The target is Bgt-4464-2 from Blumeria graminis f. sp. tritici.

Target sequence: MFQLGGMLKHWKDSIPISSRPLDLSSASTFVPELCRASQERIASSYQYYEALLAIHGRWRLCNPLRMTDEDMAHMSTSREICLNVARMVLHTSSEFRIATLLSDWSLTQIPICSLFIIFLETVDLETNGSKEDMLPYLSIAEGFYGRLSVLENEPYKSVLSLTRIIRQILNR

Starting minibinder sequence: RENFDERLDDLEDDLEEEYGPNGRSIKILKILKEIVESARKENDPTLQFWVLRALYFAFFSEDFSRFR

Predicted structure:
Amino acid sequence: MFQLGGMLKHWKDSIPISSRPLDLSSASTFVPELCRASQERIASSYQYYEALLAIHGRWRLCNPLRMTDEDMAHMSTSREICLNVARMVLHTSSEFRIATLLSDWSLTQIPICSLFIIFLETVDLETNGSKEDMLPYLSIAEGFYGRLSVLENEPYKSVLSLTRIIRQILNR
Amino acid sequence: RENFDERLDDLEDDLEEEYGPNGRSIKILKILKEIVESARKENDPTLQFWVLRALYFAFFSEDFSRFR
Repeated sequence: MFQLGGMLKHWKDSIPISSRPLDLSSASTFVPELCRASQERIASSYQYYEALLAIHGRWRLCNPLRMTDEDMAHMSTSREICLNVARMVLHTSSEFRIATLLSDWSLTQIPICSLFIIFLETVDLETNGSKEDMLPYLSIAEGFYGRLSVLENEPYKSVLSLTRIIRQILNR
Repeated sequence: RENFDERLDDLEDDLEEEYGPNGRSIKILKILKEIVESARKENDPTLQFWVLRALYFAFFSEDFSRFR
């Protein structure tokens, strides 16, 4: 897990700065850099985020009844990484231009999967605060796929149906 | 896909084995089944694909490219 994270960071750092994935190190630097980022940098950020989610996403398969305190700490770290990355995916989705998305359809799959990660966390917590915290992300995803559905209705209309189902479950 | 329900059953079995009969695990599975059933009612293969992809990503960390 951490060995793969180190390899991924080496790959990220090998990319020229103009295309290098945006760093997760600080929220105060992330938003200004995102606002100035090229479309190429945002797209490589998505590939980096997808890899991070793949490395750390197995935390939901861990059985807390069979884990040591050290294993619990590793699971908690992976959980937080996944949630922070999922939130950043949805924040970055607003900065993609449609022309960029038309050239690389694989990028359009990442925001709905990230939304689902946040949704499952909301279900786990079951608090009114967690539901309120999720609503902006749900709205961002609806806007992202709404813009895409104008250009290519069938695949993205189906994603909008999924977001509608999620919203209905949250409103119960 | 014709194996959509089979994969969901496999996921449910895996979660029960890992978590046991906990209320949280059962609640998540119940919500996942509601999502799957809604997708089946739509009779929309694209929606079923998106649901399956999101489920595999959230629980098994599968690479998005594998489900193209």

All structures and effects on binding described here were computed, and none has been tested by experiment.

## Round 1: Y19->M and V51->F

Together, the binder substitutions Y19->M and V51->F left predicted binding essentially unchanged, so the starting design remained the incumbent, the best design so far. In the first helix, Y19 had packed against target P64, whereas methionine lay against target L61. In the third helix, F51 kept valine's contact with target L162 and also reached F116. Binder A54 gained target C113, but binder W50 lost its hydrogen bond to the backbone of target P155, so gains and losses may have cancelled.

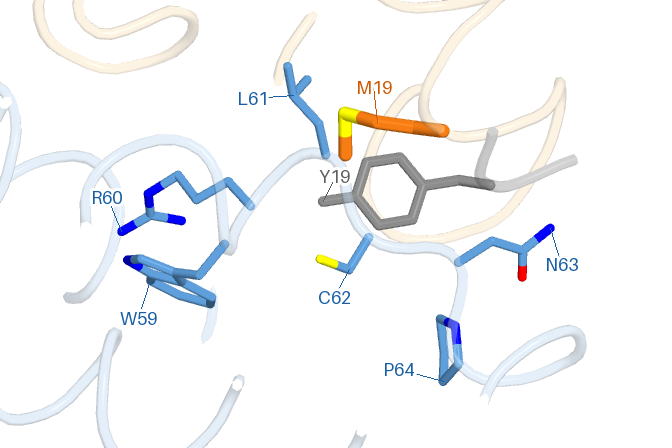
Y19->M beside target L61 and P64, with the old side chain in gray, the new one in orange and target residues in blue. The close-ups each come from a single predicted structure, whose polar contacts are dashed; the discussion ignores those that don't recur across predictions.

## Round 2: L47->E

L47->E was predicted to impair binding and was dropped. Leucine, early in the third helix, had rested on target S158, S161 and L162. The variant could not be placed reliably on the target, so its contacts were unknown. Glutamate would plausibly pay to shed water here while offering little to the nonpolar target L162.

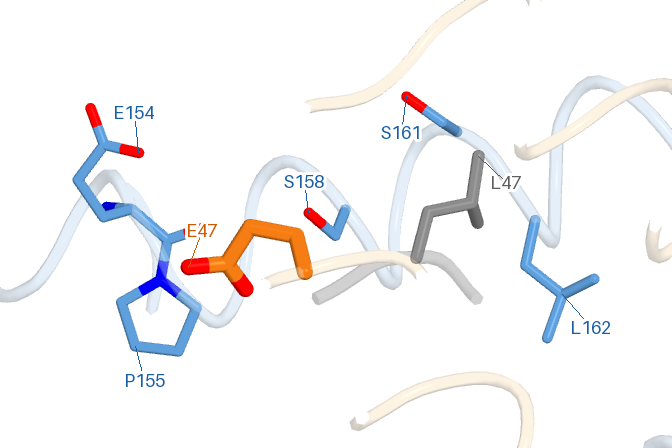
L47->E near target S158, S161 and L162.

## Round 3: I35->M and D44->Q

The predicted effect of combining I35->M with D44->Q was negative. I35, in the second helix, had packed on the hydrophobic target residues F116, F119 and I169, while D44, in the following loop, had hydrogen-bonded to target S158. Modelling gave no dependable arrangement for the variant, and this round could not apportion the loss. The incumbent stayed.

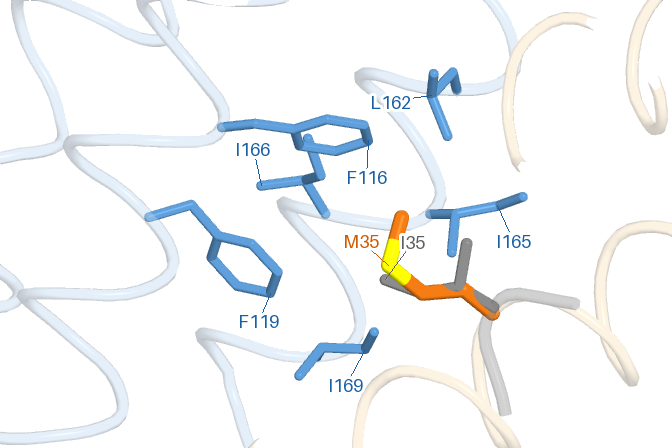
I35->M among target F116, F119 and I169.

## Round 4: I28->N and F64->Y

Pairing I28->N with F64->Y was expected to reduce affinity, and neither was kept. I28, in the second helix, had only grazed target R60, L120, V123 and D124. F64, in the C-terminal tail, had packed on target E50 and C113, with a backbone hydrogen bond to E50. Both substitutions added polar groups that might have lacked partners, but the variant's position was too uncertain to check this.

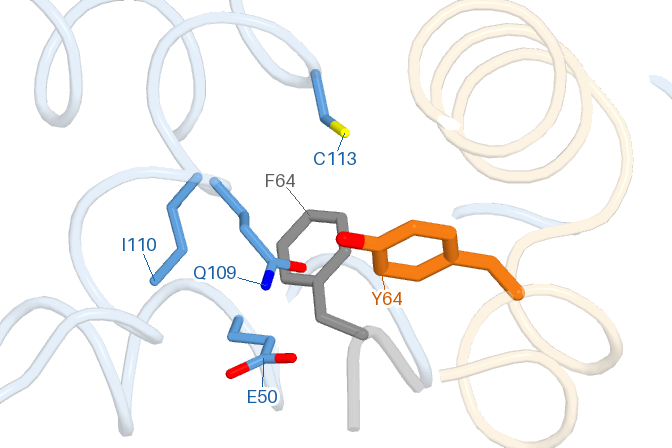
F64->Y near target E50 and C113, with the variant superimposed on the earlier design's pose.

## Round 5: E34->F and L47->I

E34->F with L47->I was predicted to destabilize the complex and was set aside. E34, in the second helix, had formed a salt bridge with target R172, which phenylalanine cannot make. Isoleucine kept position 47 hydrophobic, but branches closer to the backbone and might fit differently against target S158, S161 and L162. Either could have mattered, and no trustworthy model of the complex emerged.

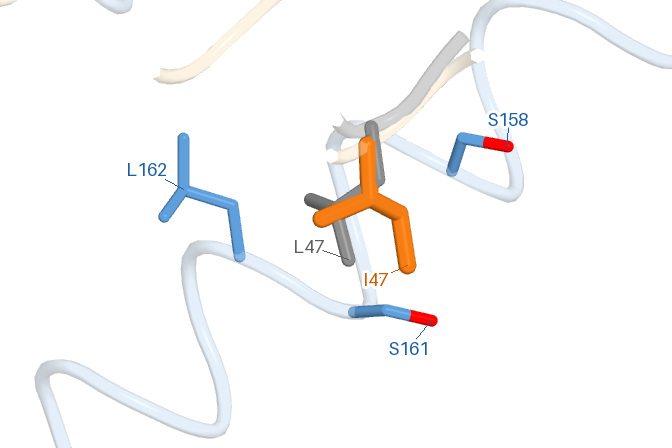
L47->I beside target S158, S161 and L162.

## Round 6: S61->L

S61->L made no appreciable difference to predicted affinity, and serine was retained. Just past the third helix, it had packed on target A54 and hydrogen-bonded to the backbone of target R58. Leucine gave up both and merely brushed target L61, while binder W50 gained packing on target P155. The serine's hydrogen bond therefore appeared dispensable in this design.

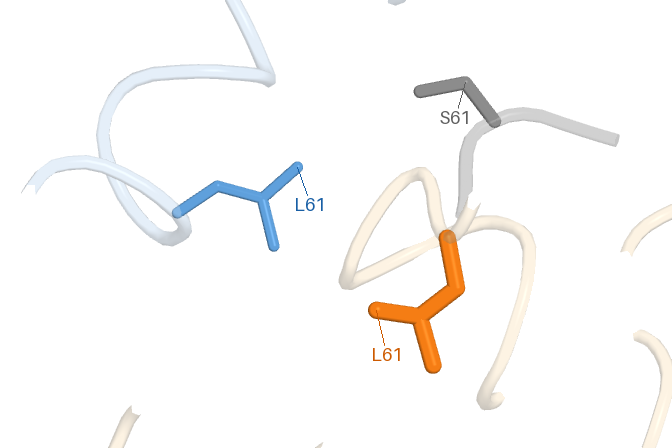
S61->L near target L61, with the old binder superimposed on the new pose.

## Round 7: E42->M

With E42->M, the predicted effect was neutral and the incumbent held. This second-helix position traded a salt bridge with target R164 for packing on target S161. Binder K27 and S61 gained hydrogen bonds to the backbone of target V123 and A54, respectively, while binder R24 approached the like-charged target R60. The salt bridge seemed replaceable, perhaps because the new contacts compensated.

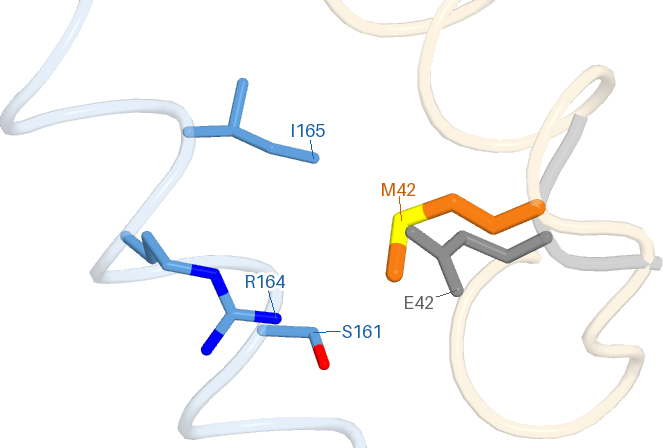
E42->M near target S161 and R164.

## Round 8: D44->Q

On its own, D44->Q was expected to reduce affinity and was discarded. Again the binder could not be positioned with confidence. The short, charged aspartate probably suited the loop's hydrogen bond to target S158 better than a longer, neutral amide. This substitution could have accounted for round 3, leaving the effect of I35->M unresolved.

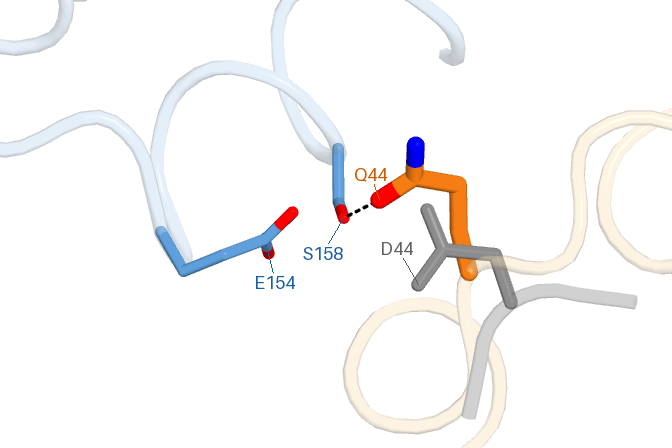
D44->Q near target E154 and S158.

## Round 9: T46->K and A54->T

T46->K together with A54->T was predicted to improve binding greatly, and the variant became the incumbent. Near the start of the third helix, T46 had packed on target P155 and S158, whereas lysine lay against target E154. Its positive charge may have complemented that glutamate, although no salt bridge was seen. Binder T54 touched target F116 as alanine had, perhaps filling the space more fully. Neither substitution was tried alone, so the gain belonged to the pair.

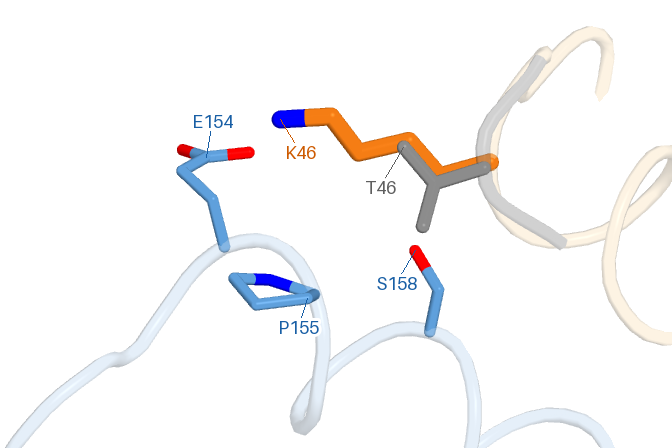
T46->K beside target E154, P155 and S158.

## Round 10: K27->N and D44->H

The modelled interface deteriorated sharply with K27->N and D44->H, and both were rejected. In the second helix, K27's salt bridge with target E126 gave way to a hydrogen bond from asparagine to the backbone of target V123. H44 lost the bond to target S158 and found no consistent partner. This agreed with the earlier preference for aspartate, although the lost salt bridge may also have contributed.

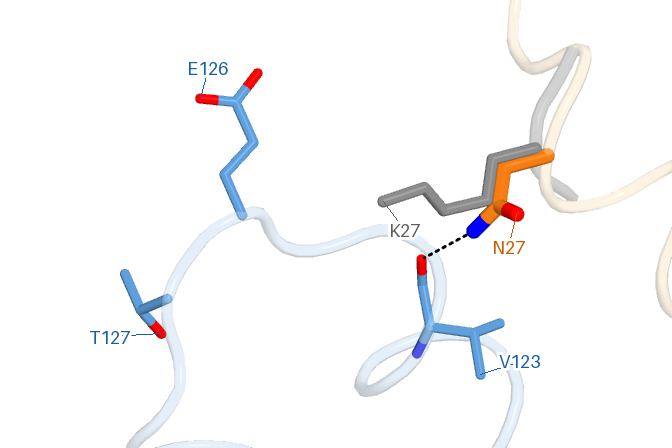
K27->N near target V123 and E126.

## Round 11: L47->A and T54->I

L47->A plus T54->I had a strongly negative predicted effect, leaving the incumbent in place. Alanine kept leucine's contact with target L162 but lost S161, while I54 reached target C113 as well as F116. Further away, binder F59 came off target R60 and L120, and binder R24 exchanged a hydrogen bond to the backbone of target C62 for a salt bridge with D124. Other new contacts near target R60 and L61 did not compensate. Less bulk at 47 or more at 54 may have shifted the third helix.

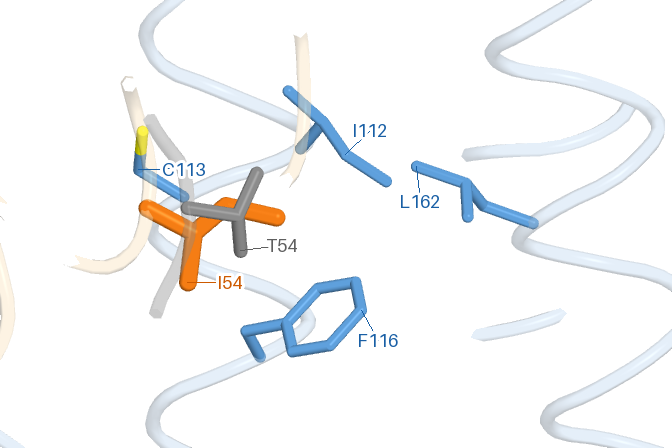
T54->I among target I112, C113, F116 and L162.

## Round 12: E18->Y

Predicted binding held steady with E18->Y, which was not adopted. Glutamate and tyrosine both packed against target L61 from the first helix, and binder D63 came near the like-charged target E50. The aromatic ring found no additional partner, suggesting that this position had little to offer.

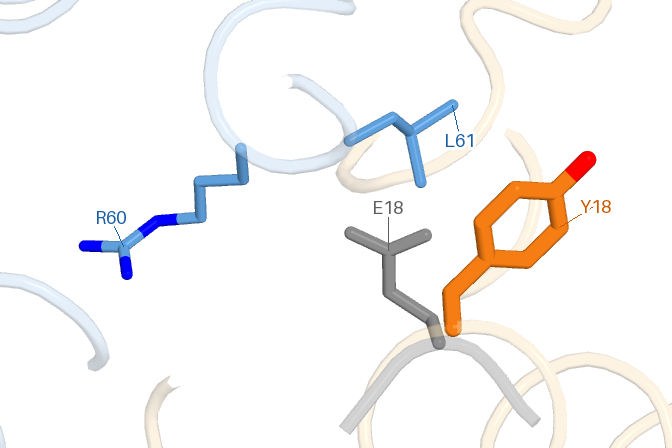
E18->Y beside target R60 and L61.

## Round 13: V51->A and F67->L

V51->A with F67->L was predicted to impair binding severely and was abandoned. In the incumbent, V51 only skimmed target L162, and F67, in the tail, had no persistent target contact. Those contacts did not explain so large a loss, and the variant's placement was unreliable. The smaller side chains might have weakened the binder's own packing.

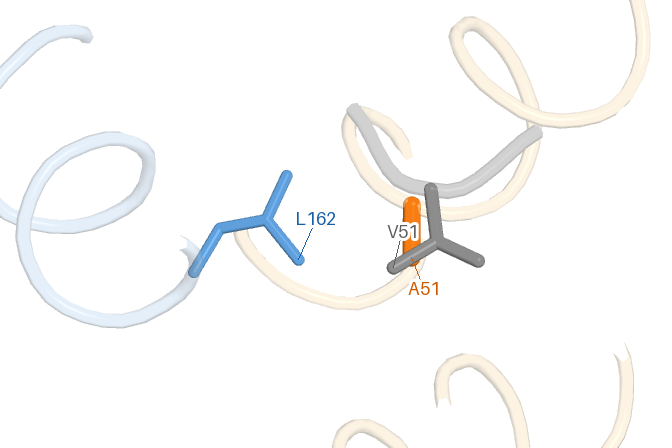
V51->A near target L162.

## Round 14: S61->G

S61->G was expected to reduce affinity substantially, so serine stayed. It had packed on target R58 and hydrogen-bonded to that residue's backbone, whereas glycine made only glancing contact with target A54 and R58. Leucine had forfeited the same bond without penalty in round 6, albeit in an earlier design. Glycine's flexibility or lack of a side chain was therefore a likelier cause than the missing bond alone.

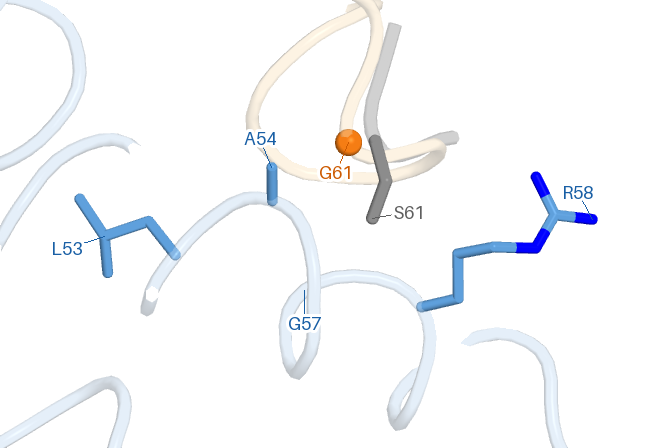
S61->G near target A54 and R58.

## Round 15: F59->L

The modelled interface improved with F59->L, which joined K46 and T54 in a new incumbent. Late in the third helix, phenylalanine had packed on target R60 and L120, and leucine kept only L120. Binder F60 also lost a backbone hydrogen bond to target R58. These losses did not explain the gain, though a smaller aliphatic side chain may have settled more easily against target L120.

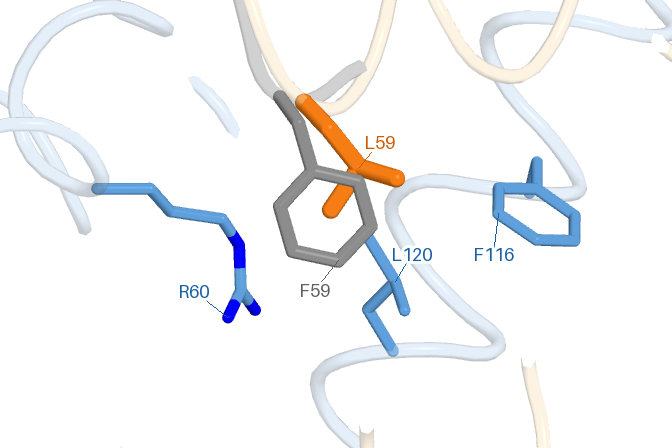
F59->L near target R60, F116 and L120.

## Round 16: A58->I

A58->I was predicted to destabilize the complex markedly and was not carried forward. Alanine, in the third helix, had lightly touched target R60, F116, I117 and L120. Isoleucine packed on target F116 and made a backbone hydrogen bond to R60, while binder Y19 and R24 gained contacts with target N63 and D124, respectively. However, binder I31 lost target I169, binder L59 lost target L120, and binder F60 lost target L61. The added bulk apparently levered these hydrophobic contacts apart.

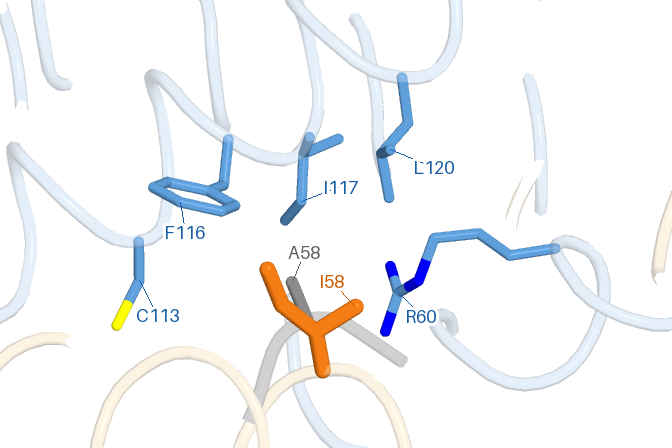
A58->I among target R60, F116, I117 and L120.

## Round 17: G23->S and F64->P

Combining G23->S with F64->P had a large negative predicted effect, and the incumbent stood. Neither G23, in the loop before the second helix, nor F64 now touched the target consistently, and the variant had no convincing bound arrangement. Contacts offered no explanation, but replacing glycine or introducing proline restricts the backbone and could have distorted either loop.

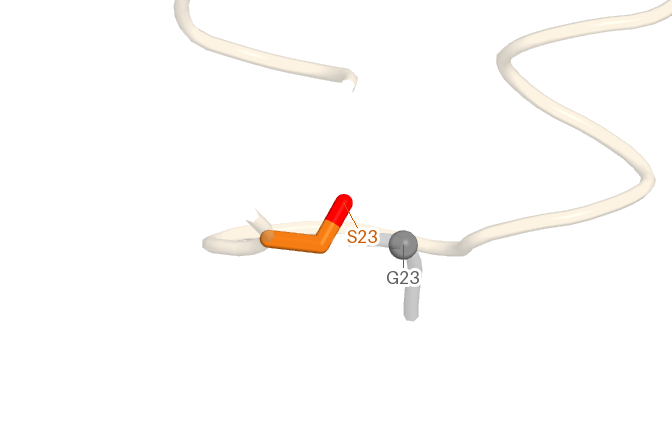
G23->S, with the variant superimposed on the earlier design's pose and no target residue close enough to draw.

## Round 18: I35->V and A58->I

I35->V alongside A58->I was expected to reduce affinity greatly, and both were rejected. The shorter V35 kept target F116 but no longer reached I169. I58 repeated its contacts with target F116 and R60, and binder I31, L59 and F60 lost the same partners as in round 16, despite new packing by binder Y19, R24 and I28. Since A58->I alone had incurred a large predicted loss, the cost of valine remained unclear.

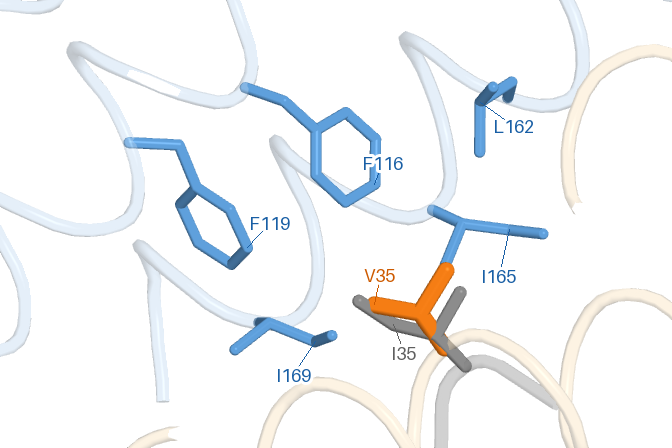
I35->V near target F116, F119 and I169.

## What the predictions favor

The best design came from round 15 and carried T46->K, A54->T and F59->L. Its interface was modelled with confidence, and it was predicted to bind far better than the starting design.

Final sequence: RENFDERLDDLEDDLEEEYGPNGRSIKILKILKEIVESARKENDPKLQFWVLRTLYFALFSEDFSRFR

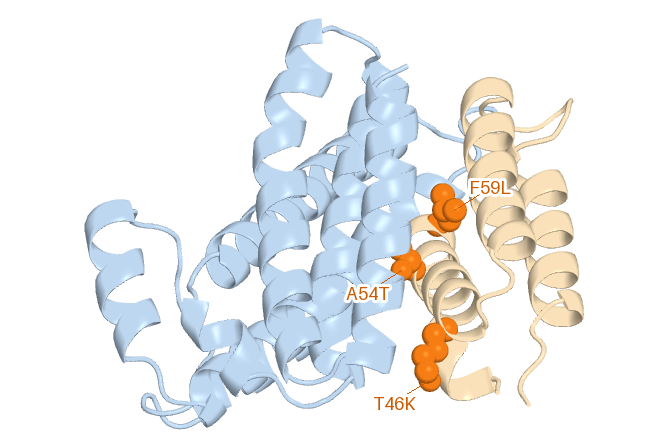
The final complex, with the target in pale blue, the binder in pale orange and side chains that differ from the start as orange spheres.

The predictions favored a hydrophobic center built on the binder's second and third helices. Binder L32, I35, T54 and L55 surrounded target F116, and binder I31 covered target F119, V123 and I169. Binder W50 lay against target Q109, I112, Y156 and V159, while binder F57 met target E50, L53, A54 and C113. Several of these positions were never varied, so their importance rested on contacts alone.

Fit appeared to matter more than bulk. The preferred binder side chains were leucine at 47 against target L162, a small alanine at 58, and leucine at 59 against target L120. Around this center, the models favored binder D44 bonding to target S158, and K46 near target E154 in combination with T54. Binder K27 and E34 paired with target E126 and R172, and were replaced only in double substitutions with negative predicted effects. Binder positions 18 and 42 were more tolerant.

The predictions argued against a negative charge at binder position 47, glutamine at 44, isoleucine at 58 and glycine at 61. They also advised caution with the binder's loops and tail, where residues with no steady target contact may still have supported its shape.